The surface this nanobody covers, on a CENP-V/GFA domain-containing protein from Alphaproteobacteria, is made of strands and their neighbouring loops. Valines, leucines and a proline-rich C-terminal stretch make much of it hydrophobic, while arginines and a lysine add positive charge. All structures and binding outcomes here were computed, not measured.

Target sequence: MAAETTAQHSQTGGCYCGKVRYAITERPLVKGQCHCRACQYMAGGAPQYFLLVPPTGFAWTRGRPASYQRQDVPNSVTRQFCPECGTQLVTRRQDNPAIVVKVGTLDDASRFSPRVAICHAQAQPFHHVPDGVPIFDDLPPG

Starting nanobody, numbered sequentially along the chain: EVQLVESGGGLVQAGGSLRLSCVASGITYSLYAMAWYRQPPGNERDWVATILGGSTKYADSVKGRFTVSRDNAKNTLYLQMNSLEPEDTATYYCWDPAYEIWGQGTLVTVSS

Predicted complex (target, then binder):
């Protein structure tokens, strides 16, 4: 049903300056928060709140993001961001075609609630995981 | 519409085993992140297990006795319950946290 009623699950977002925008047209596979050190660097020390979206349900609708992939670490992810304002928009893993969308870039994030916490072995003492949310120490494979 | 339907519950003696199924219906449904909960009589729903991609996690009370798995070709989530105890008596629910939908539940009764 989700793919058949894509309009009911449409979400939009983009960077702070408005030059790069996207649309999400399918329900996310995961609503979560990642505590890994790389996400901490990208989110200013906080866990990275994210939606995992099927690739068929994601499209850029304005502009082009820049990409960064760390070359000195094996299996590094590709991070896409606005080249004008620096907003981190999505992450693309090599081993999973689904798109990791950064919740802070949604036009309306008010209905977001994380349902899993991952990479929690790297969490800082000041990070919070809501009650009842299952915690995984590492990045789940696949 | 997306629906979750549990089955496989019933009466079983302590020490026994039971496998629950949760069938998801919907043309493009995905079982990437799914969970099992249970509600003992007169109590709140308690988390049992979560499957997330290739990882699983279990409540301490069921570790080593319960196994969650899925078959994406059949859109089915499973909970294999071994070494059952009377304290495992509950209505078992599957839960899709991304769609925020529950199944109807299936009753498991474990007798001494």
């Amino acid at each position: 049903m989700a793919a058949e009623t894509t309009a009911q699950h449409s979400q939009t977002g983009g960077c702070y300056c408005g030059k790069v925008r996207y649309a999400i047209t399918e329900r996310p596979l995961v609503k979560g928060q990642c505590h890994c050190r790389a996400c901490q660097y990208m989110a200013g020390g906080a866990p990275q709140y994210f939606l995992l979206v099927p690739p068929t349900g994601f499209a850029w609708t304005r502009g082009r993001p820049a990409s960064y992939q760390r070359q000195d670490v094996p299996n590094s992810v590709t991070r896409q961001f606005c080249p004008e304002c620096g907003t981190q928009l999505v992450t693309r893993r090599q081993d999973n075609p689904a798109i990791v969308v950064k919740v802070g870039t949604l036009d309306d994030a008010s209905r977001f609630s994380p349902r899993v916490a991952i990479c929690h072995a790297q969490a800082q003492p000041f990070h919070h995981v809501p009650d009842g949310v299952p915690i995984f120490d590492d990045l789940p494979p696949g | 519409e997306v629906q979750l339907v549990e089955s496989g519950g019933g009466l079983v003696q302590a020490g026994g085993s039971l496998r629950l199924s949760c069938v998801a219906s919907g043309i493009t449904y995905s079982l990437y992140a799914m969970a099992w909960y249970r509600q003992p009589p007169g109590n709140e729903r308690d988390w049992v297990a979560t499957i997330l991609g290739g990882s699983t996690k279990y409540a301490d009370s069921v570790k080593g006795r319960f196994t969650v798995s899925r078959d994406n070709a059949k859109n089915t989530l499973y909970l294999q319950m071994n070494s059952l105890e009377p304290e495992d008596t509950a209505t078992y629910y599957c839960w899709d946290p991304a769609y925020e939908i529950w199944g109807q539940g299936t009753l498991v009764t474990v007798s001494s």

In the starting model, the binder's CDR2 lay against the target's C-terminal stretch, helped by framework residue W47, and its K57 hydrogen-bonded to the backbone of target I135. In CDR1, Y32 touched target L29, V30, L52 and G142 (both chains have a leucine at 52). CDR3 faced the basic residues, with E100 forming salt bridges to target K31 and R115.

Round 1 made the CDR2 mutation L52V, following which the complex showed greatly impaired predicted binding. The leucine had rested against target V30, V116, F136 and P140, and with valine the binder could not be placed reliably. Valine is a carbon shorter and may not have spanned this hydrophobic patch.

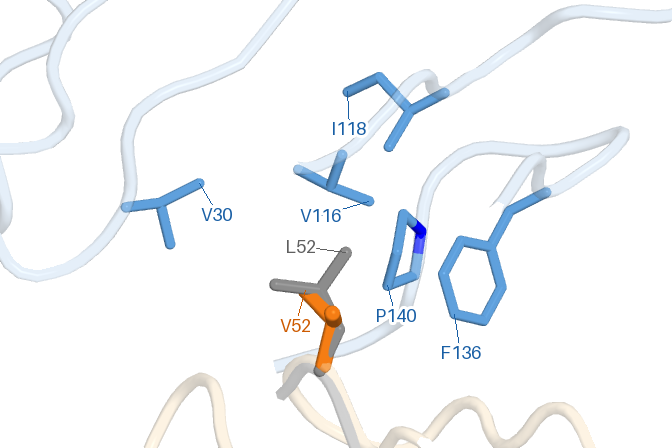
Binder L52V is shown with the old side chain in gray, the new in orange, and target V30, V116, I118, F136 and P140 in blue. Throughout, dashed lines are the polar contacts of just the one model drawn; some don't hold up in repeat predictions, and the text doesn't count them.

S55F, in round 2, likely disfavored complex formation. This CDR2 serine had touched target F136 and P140, and the ring added D138, L139 and P141. The contacts don't explain the loss, but touching more surface was evidently not enough.

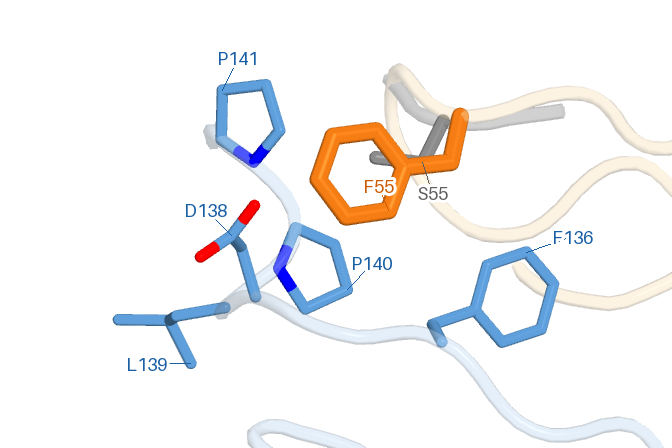
Binder S55F is shown with target F136 and D138 to P141.

The predicted effect of L52F in round 3, judged against the running best, was a large reduction in binding. No dependable pose remained. Phenylalanine is hydrophobic too, but its ring was probably too bulky for the leucine's place.

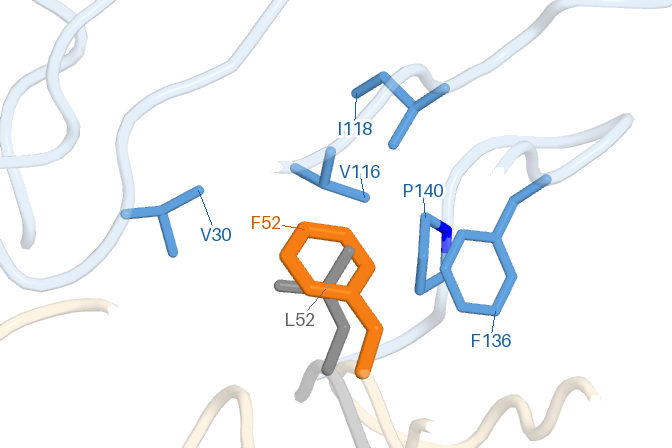
Binder L52F is shown with target V30, V116, F136 and P140.

Versus the running best, T50D in round 4 was predicted to bind far worse. The CDR2 threonine had lain on target P134 and F136, and the variant found no settled position. Those nonpolar rings would offer little compensation for stripping water from a carboxylate.

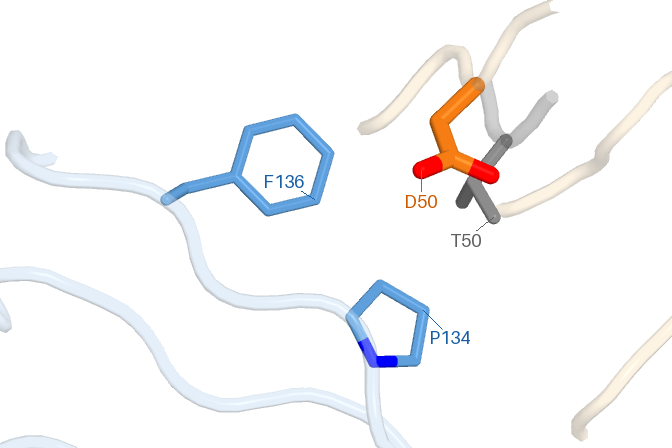
Binder T50D is shown with target P134 and F136.

Following T50P and S55G together in round 5, modelled binding was impaired. Proline kept the contacts with target P134 and F136, glycine only grazed F136, P140 and P141, and binder Y32 gained a hydrogen bond to target N96. Either mutation could have carried the cost.

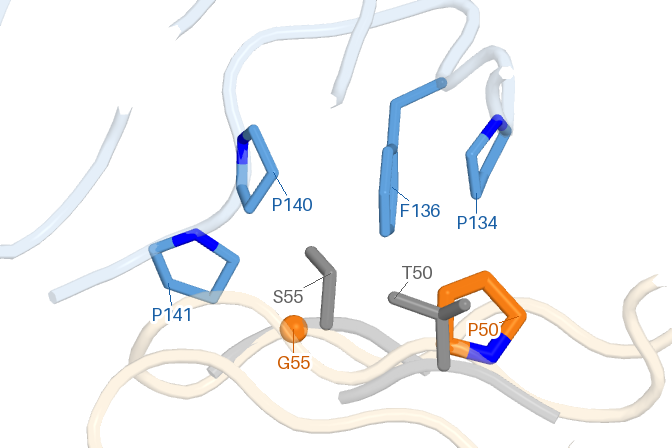
Binder T50P and S55G are shown with target P134, F136, P140 and P141.

G54D, in round 6, likely disfavored complex formation strongly. This CDR2 glycine had made a main-chain hydrogen bond with target P141, and after its replacement the docking was uncertain. The loop may need a backbone conformation that glycine adopts most easily.

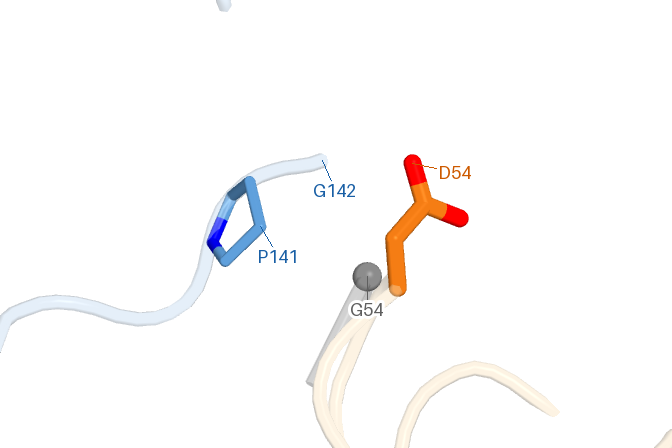
Binder G54D is shown with target P141 and G142.

Round 7 paired T28D in CDR1 with S55K, and the computed effect was a large drop in binding. The binder had no reliable placement. Since T28 had made no steady contact while S55 lay in the interface, lysine was the likelier cause, though neither was tested alone.

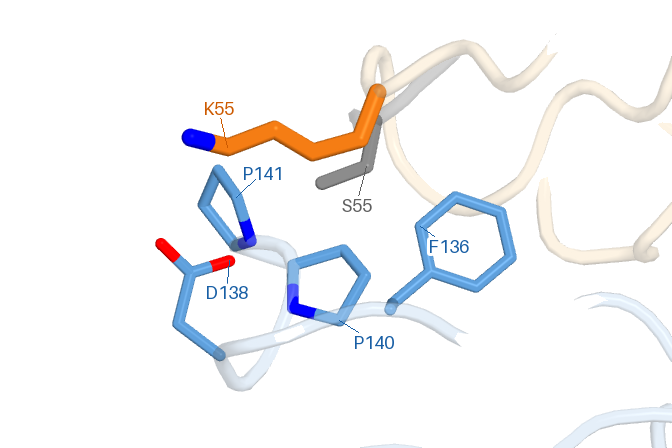
Binder S55K is shown with target F136, D138, P140 and P141.

Versus the running best, L52N with Y99R in round 8 was expected to bind far worse. No clear pose emerged. A polar amide replaced leucine at the hydrophobic patch, and CDR3 gained a positive charge where tyrosine had leaned on target R27. Both were plausible liabilities.

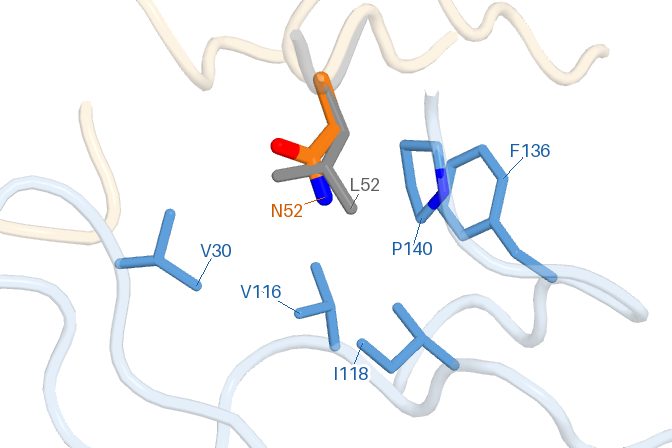
Binder L52N is laid onto the earlier design's pose, with target V30, V116, F136 and P140.

Following L52I in round 9, predicted binding was severely impaired. Isoleucine matches leucine in size, yet the binder no longer docked convincingly. That suggested the patch around target V116 and F136 was sensitive to where the side chain branches.

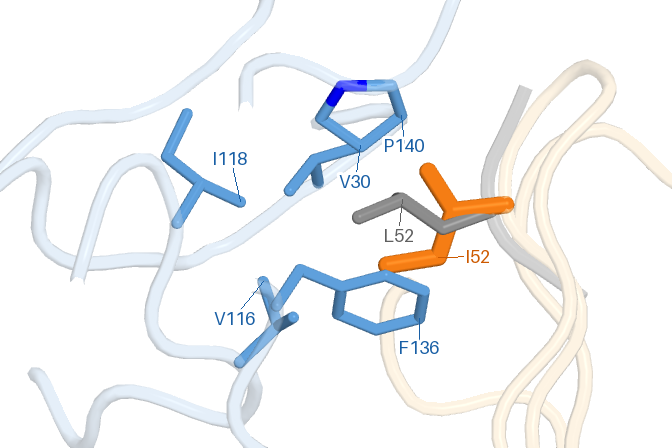
Binder L52I is shown with target V30, V116, F136 and P140.

In round 10, S55E likely worked strongly against complex formation. Glutamate touched target F136 and P140 just as serine had, so the contacts gave no explanation. Its extra bulk, or its charge near target D138, may have mattered.

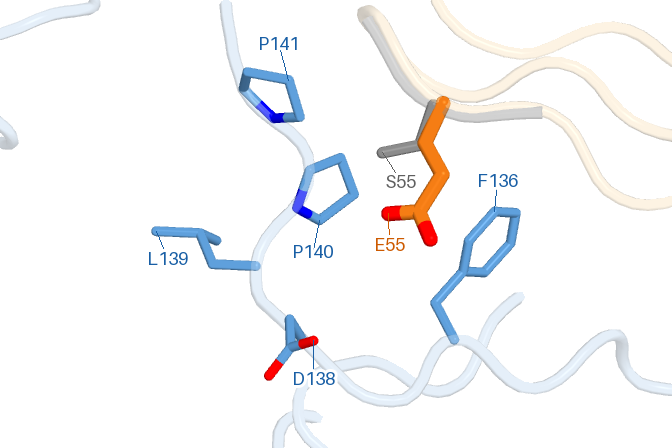
Binder S55E is shown with target F136 and D138 to P141.

The effect of the CDR3 mutations P97N and A98L in round 11 was a steep reduction in modelled binding. Proline had rested on target R115, and alanine had brushed target P28, L29 and K31. With no trustworthy pose, a loosened loop could not be distinguished from crowding by leucine.

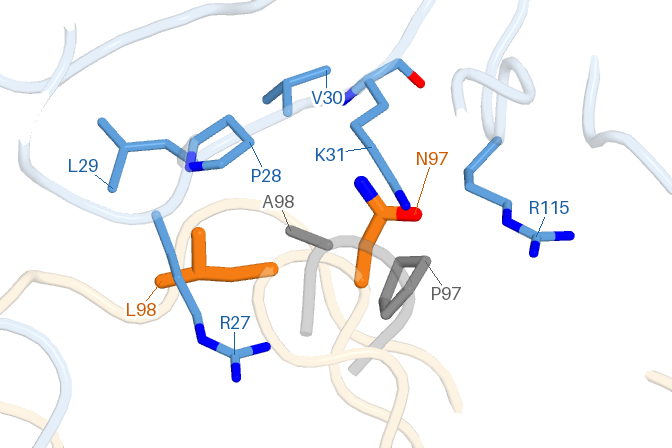
Binder P97N and A98L are laid onto the earlier design's pose, with target R27 to K31 and R115.

Versus the running best, Y32R in round 12 was predicted to bind worse. Of the tyrosine's partners, arginine kept only target L29, giving up V30, L52 and the hydrogen bond to the G142 backbone. The pose shifted: binder L31 met target N96 and binder A98 met target V30, which binder L52 no longer reached. The aromatic ring apparently helped set the binder's orientation.

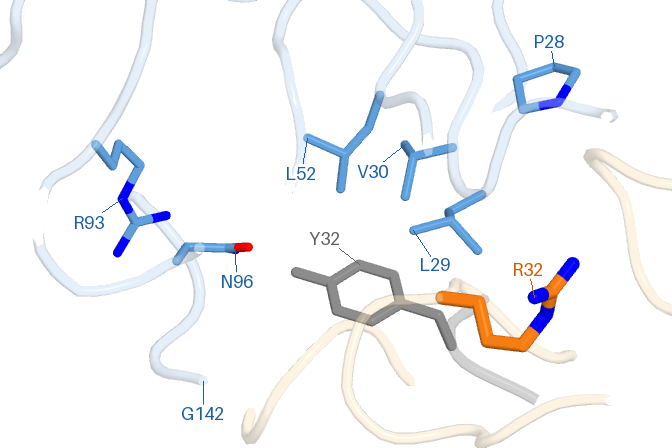
Binder Y32R is shown with target L29, V30, L52, N96 and G142.

Following S55R in round 13, computed binding fell sharply. The serine's contacts gave way to an undefined pose. Aromatic, acidic and basic replacements had now all fared badly here, pointing to size more than to any one charge.

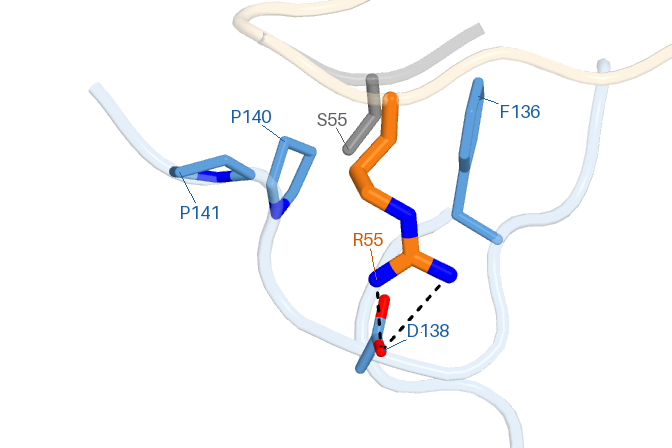
Binder S55R is shown with target F136, D138, P140 and P141.

P97E, in round 14, likely favored complex formation. Glutamate preserved the proline's packing against target R115 and added a salt bridge to it, while binder E100 lost its own bridge to that arginine. Position 97 may be the better place to pair with R115, supplying packing and opposite charge from one side chain. This variant replaced the starting design as the running best.

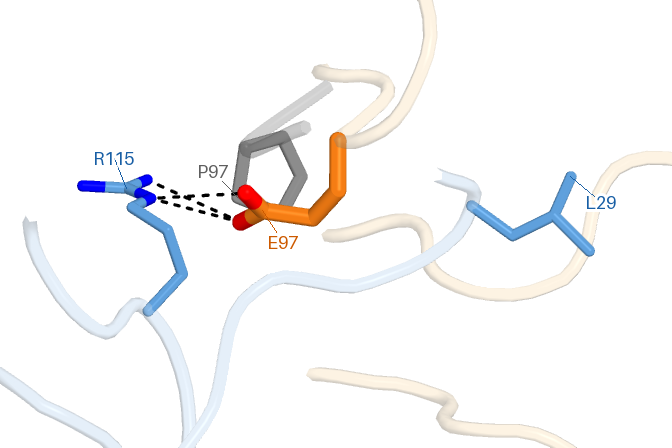
Binder P97E is shown with target L29 and R115.

Round 15 tried L52V on the new running best, and the predicted effect was a large reduction in binding. Without leucine on the hydrophobic patch, the pose was again unresolved. The new salt bridge evidently could not compensate.

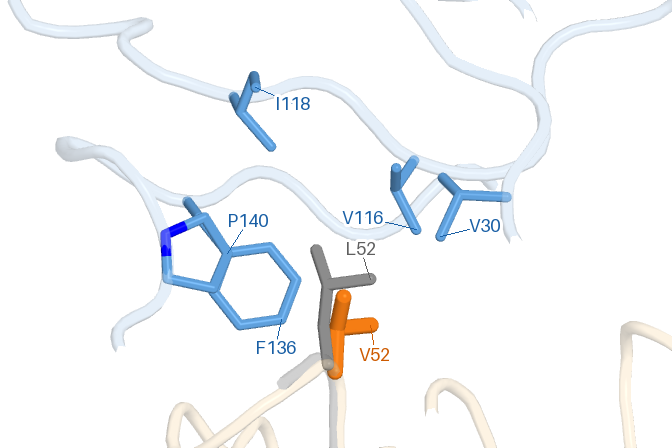
Binder L52V is shown with target V30, V116, F136 and P140.

Versus the running best, Y99V in round 16 was expected to bind worse. Valine still touched target R27 but lacked the backbone hydrogen bond that Y99 made to it in this design. New contacts from binder V2 to target R27 and binder Y29 to target P55, plus a backbone hydrogen bond from binder A98 to target K31, did not make up the difference. A broad ring probably suits the arginine's flat guanidinium better.

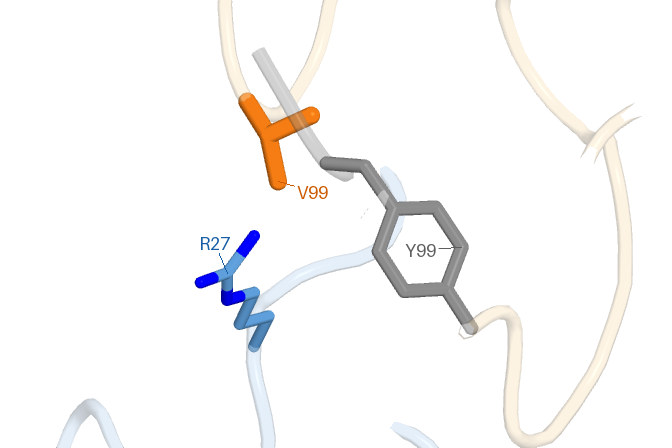
Binder Y99V is shown with target R27.

Following L52I and Y99R in round 17, the complex showed greatly impaired predicted binding. The binder could not be positioned with confidence. L52I alone had done as much to the starting design, so any repulsion between the new arginine and target R27 remained conjecture.

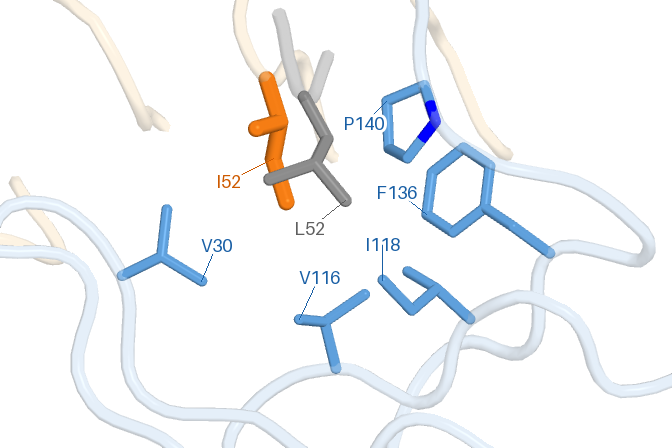
Binder L52I is shown with target V30, V116, F136 and P140.

Round 18 combined A33F in CDR1 with S55G, which together likely favored complex formation. Alanine had scarcely reached target L29 and V30, whereas phenylalanine packed against V30, R115 and V116. Glycine only skimmed target F136, P140 and P141, and binder Y32, W47 and T50 lost packing against target G142, P134 and F136, respectively. The ring plausibly filled unused hydrophobic space, but neither mutation was tested alone. Both were kept.

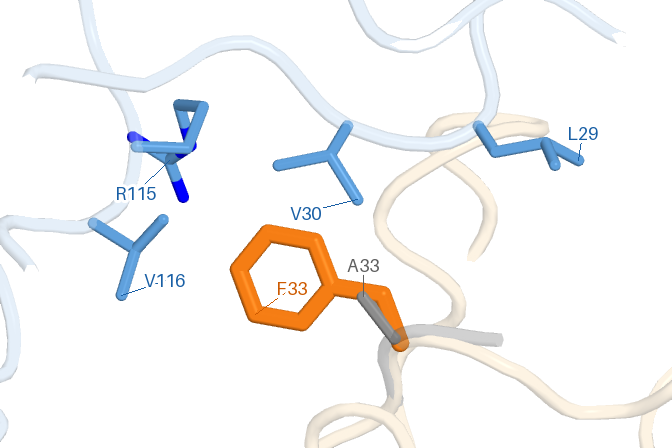
Binder A33F is shown with target L29, V30, R115 and V116.

The best design overall carried A33F, S55G and P97E. It had a confidently modelled interface and was predicted to bind far better than the start.

Final sequence: EVQLVESGGGLVQAGGSLRLSCVASGITYSLYFMAWYRQPPGNERDWVATILGGGTKYADSVKGRFTVSRDNAKNTLYLQMNSLEPEDTATYYCWDEAYEIWGQGTLVTVSS

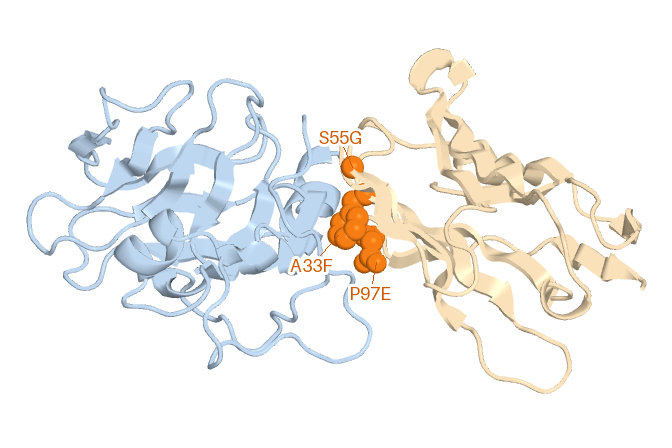
The whole final complex is shown with the target in pale blue, the binder in pale orange and the changed side chains as orange spheres.

For this target, the predictions favored closely fitted hydrophobic side chains supported by acidic ones. On the binder, that meant leucine at 52 against target V116, F136 and P140, tyrosine at 32 against target V30 and L52, and phenylalanine at 33, in company with glycine at 55, over target V30 and V116. Along the target's C-terminal stretch they favored keeping binder T50 and G54, with a small residue at 55; K57 held its hydrogen bond there but was never varied. In CDR3 they favored glutamates at 97 and 100, facing target R115 and K31, though only 97 was tested, and tyrosine at 99 against target R27. They argued against even conservative replacement of binder L52, aspartate at 50 or 54, large side chains at 55, and loss of the aromatic rings at 32 and 99.